# Mutating a minibinder against a Variovorax GAF domain-containing protein

The binder covered a mixed surface of strands, loops and helix on its target, a GAF domain-containing protein from unclassified Variovorax. Hydrophobic side chains lay there alongside acidic and basic ones.

Target sequence: MGLPRTLQTLSSILDAEGPSNGLAFLNEGVLHRYSAIYRLSGLTLKNVLLHDKAGKLRPEYLAAIPFDSSYCQFVVRDGQFRTDNSAADTRLRGYSYPSIALSYHSVPILNPSGEIWGTLSHFDTAALPLPDDEFALLKGAAPLLASFLVEP

Starting binder, 93 residues: GRRRREERRRPERLFREALVQLKREARDDEELSRFLDFSIRWVERDGNIVRLLRLFAQMAREDERVRPVFDALEERFPEEFRAFAEAEARRRR

Predicted structure:
Amino acid sequence: MGLPRTLQTLSSILDAEGPSNGLAFLNEGVLHRYSAIYRLSGLTLKNVLLHDKAGKLRPEYLAAIPFDSSYCQFVVRDGQFRTDNSAADTRLRGYSYPSIALSYHSVPILNPSGEIWGTLSHFDTAALPLPDDEFALLKGAAPLLASFLVEP
Amino acid sequence: GRRRREERRRPERLFREALVQLKREARDDEELSRFLDFSIRWVERDGNIVRLLRLFAQMAREDERVRPVFDALEERFPEEFRAFAEAEARRRR
Repeated sequence: MGLPRTLQTLSSILDAEGPSNGLAFLNEGVLHRYSAIYRLSGLTLKNVLLHDKAGKLRPEYLAAIPFDSSYCQFVVRDGQFRTDNSAADTRLRGYSYPSIALSYHSVPILNPSGEIWGTLSHFDTAALPLPDDEFALLKGAAPLLASFLVEP
Repeated sequence: GRRRREERRRPERLFREALVQLKREARDDEELSRFLDFSIRWVERDGNIVRLLRLFAQMAREDERVRPVFDALEERFPEEFRAFAEAEARRRR
């Protein structure tokens, strides 16, 4: 039986085991192969943490993504971004984005001044929905992770 | 009347045109040029220049290519930068 899917459980994991294990906990409840934390550094998104359900080494192309070719551009613009299938998502016409990642559900991680520090996401090469309860958990997780990742 | 309404929207149009000019000046830097494309689309879609300037200010602190763009916009658009500065002050309180 899995642990309760609550922010209290996540907070306990973060305190006892750190943000890599917190991210793994977030991934355990979803179908998506990847859960990730990227930091917006100038014009580039740099991977800070990646959980791969398959347990493989991170491919080089996930290490850094230009802002204007990332889904982060929509997170910054709209405050969050969710797509079950980017190939069928007409909102993406005219934009550059990582089309190999068909499903992407993401929230911003904010610094103390309220600026976007980066993103917290679930993504996969398959078209996959994310249950609303798990997206709500992802939204609540971002401030908890920020306290471990963002310098004061 | 109608000319007054168009004049109220003139700062957004002029700001977008300045971004287009800056994009042309950045033609040899594909990453900066594409970020300027994003910025042009932001103004066209939303028109919220204050929120866009927050992103520019953040990026300018970490990427030296963005700072000259931010400075050029500040020189040309003092009212928008004043609004940005006021919004930042309110956010910190």

Binder helices 3 and 4 made most of the contacts. All structures and binding changes here were computed from modelled interfaces, and none was measured. Each mutant was made from the running best, initially the starting binder.

## F38->V and Q58->W

With F38->V and Q58->W, binding was expected to fall sharply. On helix 3, the small valine touched target D68 but gave up phenylalanine's packing against target F67 and Q73. On helix 4, tryptophan kept glutamine's partners and added target L40. The missing ring at 38 may have been responsible, although the mutations were not separated.

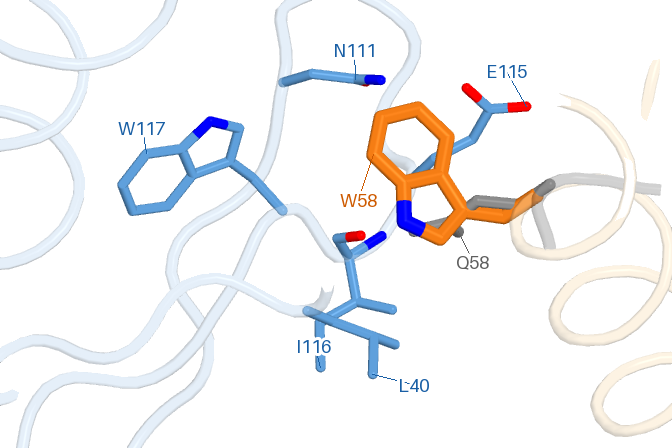
Q58->W near target L40, E115 and I116, with the old side chain gray, the new one orange and target residues blue. Throughout, dashed lines are the polar contacts of just the one model drawn; some don't hold up in repeat predictions, and the text doesn't count them.

## R41->K and V66->K

The R41->K, V66->K mutant was predicted to lose affinity. On helix 3, arginine had lain against target G94 and Y95, hydrogen-bonding to the glycine backbone; on helix 5, valine had met target L43. Neither lysine held a lasting contact, and the binder shifted.

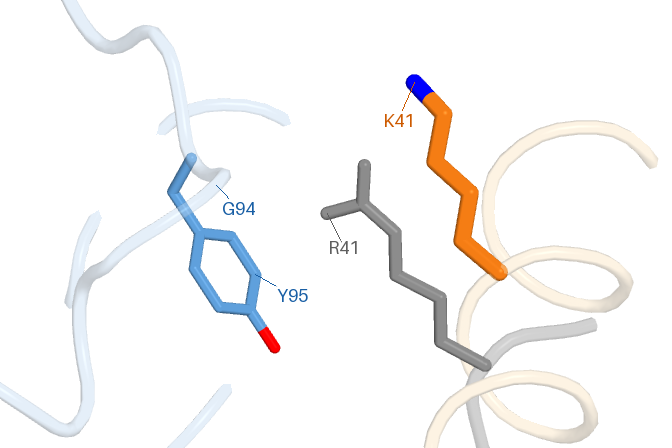
R41->K beside target G94 and Y95.

## E31->L

With E31->L, the modelled binder plausibly bound far worse. This helix 3 glutamate had rested against target L43. Leucine might seem a natural partner there, but the mutant could not be placed reliably, so contacts offered no explanation.

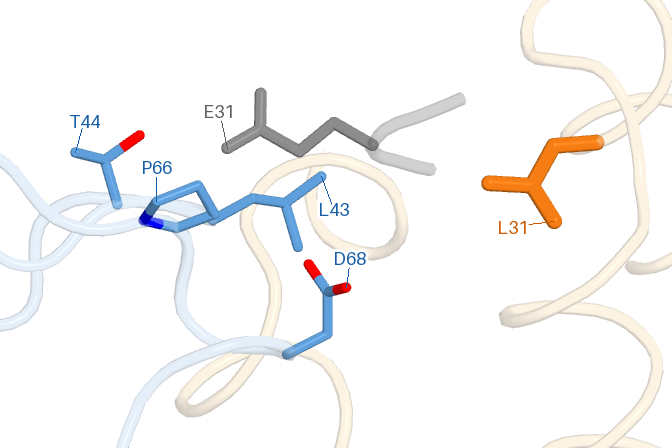
E31->L laid onto the earlier design's pose, near target L43, T44, P66 and D68.

## F38->W

F38->W improved predicted target engagement and became the running best. Tryptophan preserved the packing against target F67 and Q73, reached target D68 and hydrogen-bonded to Q73. Its larger ring and NH donor probably outweighed the contact lost between binder L55 and target V76.

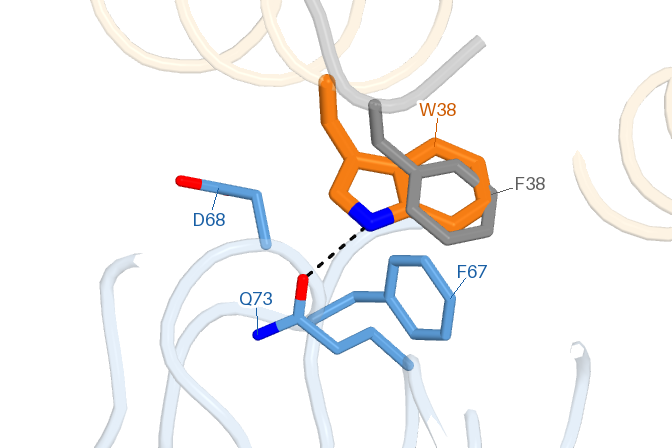
F38->W among target F67, D68 and Q73.

## R34->Q and E62->R

Once R34->Q and E62->R were introduced, binding was expected to drop steeply. R34 on helix 3 had formed a salt bridge with target D68. E62 on helix 4 had formed another with target R39, plus hydrogen bonds to target S41 and G42. Removing one charge and reversing the other probably spoiled this pairing, but no trustworthy pose emerged.

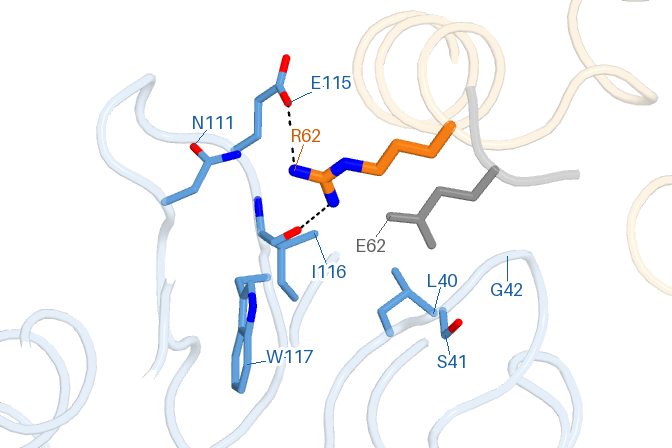
E62->R near target L40, S41, G42 and E115.

## R51->E and M59->W

The helix 4 pair R51->E and M59->W was predicted to cost much affinity. Glutamate could not donate arginine's hydrogen bonds to the backbone of target V76 and R77. Tryptophan retained methionine's partners, target L40, G42, L43 and F67, and hydrogen-bonded to the G42 backbone. However, binder E62 lost its salt bridge and binder F35 left target F67, perhaps through crowding.

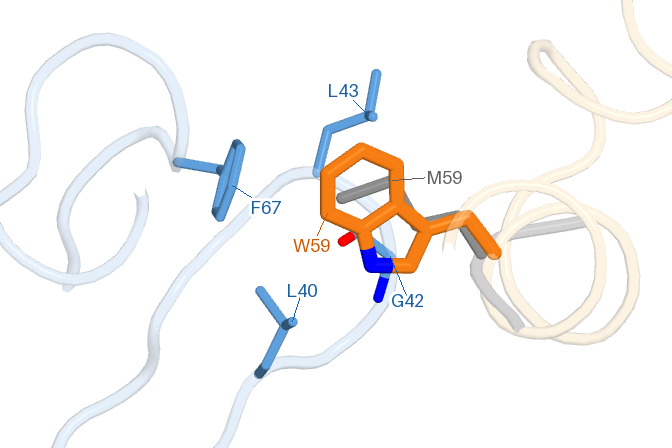
M59->W among target L40, G42, L43 and F67.

## W42->A and D63->M

Carrying W42->A and D63->M, the modelled binder plausibly bound much more weakly. On helix 3, tryptophan had covered target V76 and R77, whereas alanine only grazed target Y95. The loop methionine kept target L43 and added G42. Losing the large ring was a likely, though unisolated, cause.

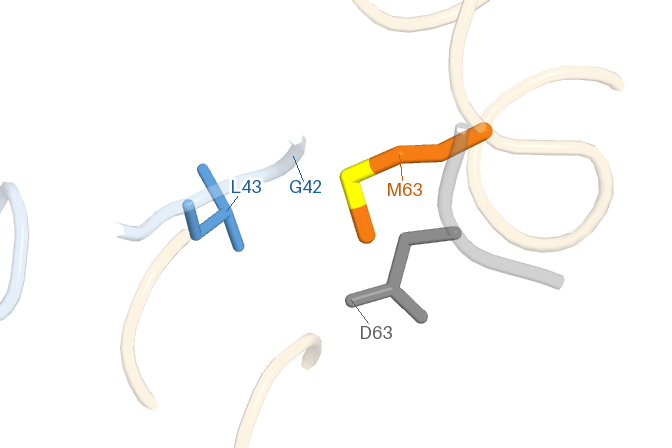
D63->M beside target G42 and L43.

## W42->M and R61->M

Together, W42->M and R61->M reduced computed engagement. M42 reached target R77 and Y95 but not V76, while M61 on helix 4 gave up arginine's salt bridge with target E115. Either loss could have mattered.

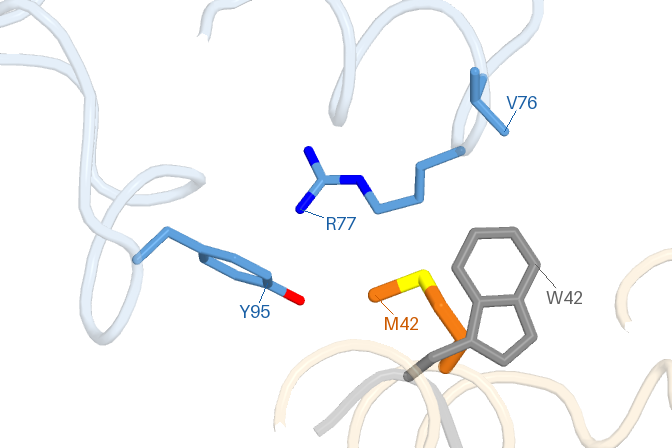
W42->M near target V76, R77 and Y95.

## R45->W

With R45->W, binding was expected to stay about level, and the mutation was not kept. This helix 3 position traded packing against target Y95 for target R77, apparently an even exchange.

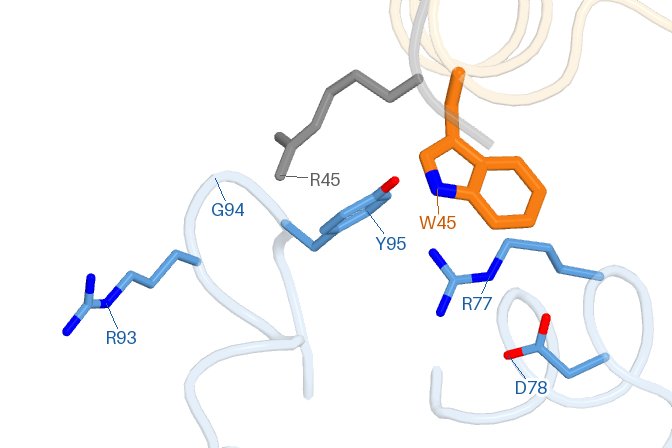
R45->W near target R77, D78 and Y95.

## E31->Y and R51->E

The E31->Y, R51->E mutant was predicted to lose affinity. Tyrosine kept target L43 and added P66, but lacked the hydrogen bond to target T44 that E31 made in the running best. Position 51 again let go of the target backbone. The extra packing seemingly could not repay these hydrogen bonds.

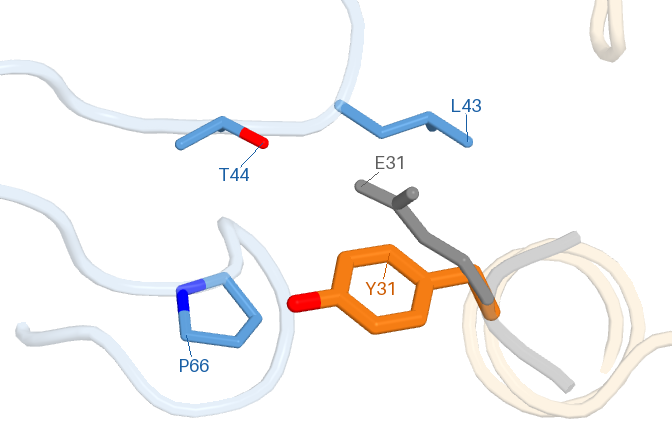
E31->Y beside target L43, T44 and P66.

## D46->W and N48->Q

With D46->W and N48->Q, the modelled binder plausibly bound better, and both joined W38 in the running best. Neither original residue had touched the target steadily. W46 on helix 3 now lay against target R77, while Q48 in the loop remained unengaged. Aromatic rings suit arginine's flat, charged end, which suggested an explanation, though neither mutation was tried alone.

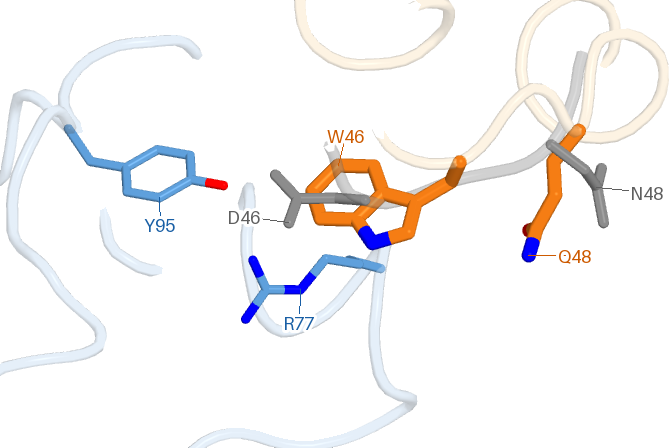
D46->W and N48->Q with target R77 and Y95.

## Q58->V

Q58->V left predicted engagement comparable and was not carried forward. Valine still touched target E115 but lost the packing and backbone hydrogen bond with target I116, suggesting these were dispensable. Elsewhere, binder D63 gained contact with target G42.

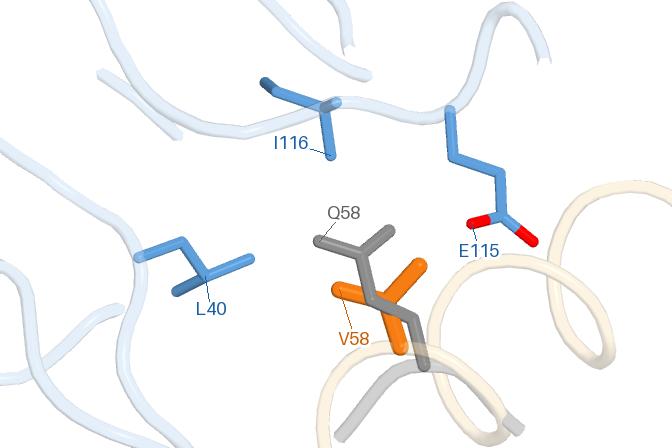
Q58->V near target L40, E115 and I116.

## W38->F

After the reversal W38->F, binding was expected to decrease greatly. Phenylalanine still met target F67 and Q73, but lost the contact with target D68 and the hydrogen bond to Q73. An aromatic ring alone thus seemed unable to replace tryptophan.

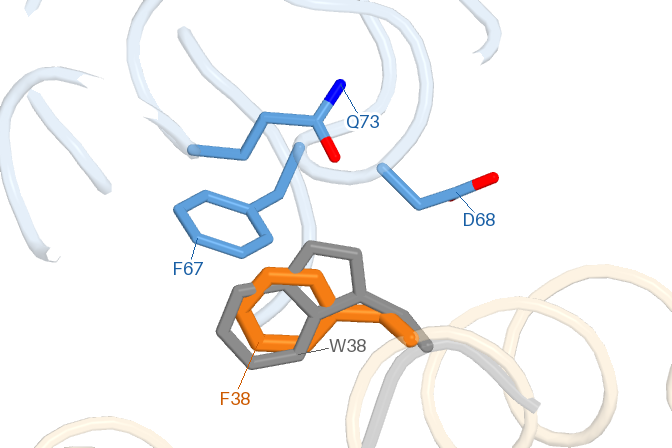
W38->F among target F67, D68 and Q73.

## V66->T

The V66->T mutant was predicted to lose affinity. Both side chains touched target L43, so the contacts did not explain this. Threonine replaces a methyl with a hydroxyl, which may have suited the neighboring leucine poorly.

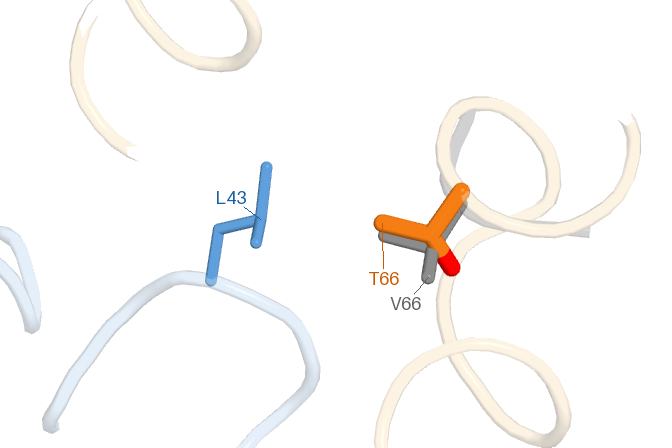
V66->T beside target L43.

## V50->L

With V50->L, the modelled binder plausibly bound about as well, and the running best stood. Neither side chain at this helix 4 position made sustained contact with the target.

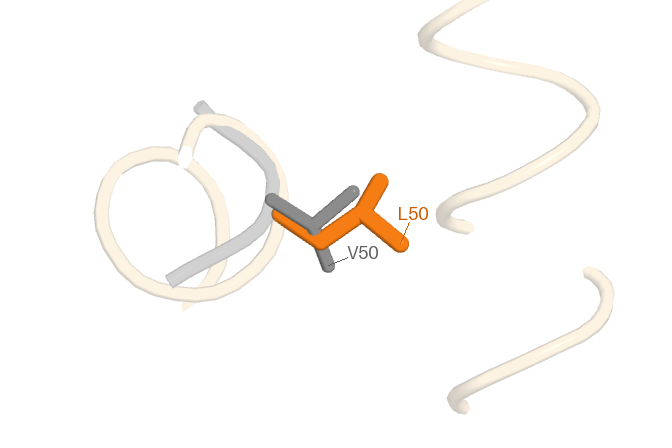
V50->L, with no target residue close enough to be drawn.

## What this target wants from a binder

The best design overall carried F38->W, D46->W and N48->Q, and was predicted to bind far better than the start, with a confidently modelled interface.

Final sequence: GRRRREERRRPERLFREALVQLKREARDDEELSRFLDWSIRWVERWGQIVRLLRLFAQMAREDERVRPVFDALEERFPEEFRAFAEAEARRRR

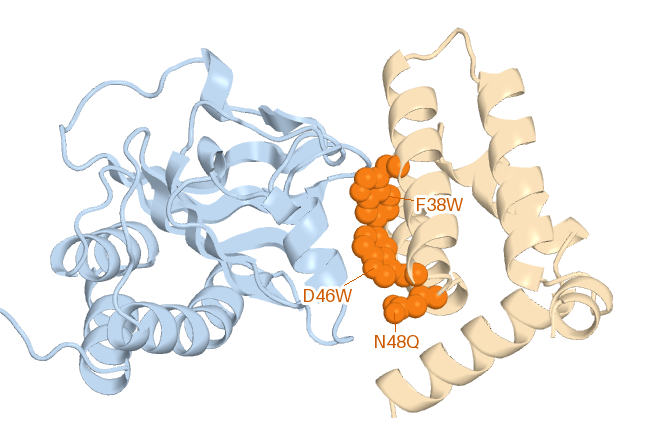
The final complex, with the target pale blue, the binder pale orange and side chains that differ from the start as orange spheres.

The predictions favored tryptophans along binder helix 3. The clearest case was W38, which combined packing with a hydrogen bond to target Q73. Support for W42 and W46, both against target R77, came only from paired mutations. Hydrophobic binder residues F35, M59 and V66 gathered around target L43, although F35 was never varied.

The favored designs also kept complementary charges, with binder R34, R61 and E62 facing target D68, E115 and R39, respectively, and a hydrogen-bond donor, binder R51, at the target backbone. Binder positions 45, 50 and 58 each tolerated a substitution.

The predictions disfavored smaller side chains at binder position 38, leucine at 31 and polar residues at 66. Less certainly, paired mutations argued against shrinking binder W42, enlarging M59, replacing R41 with lysine, or removing or reversing the charges at 34, 51, 61 and 62.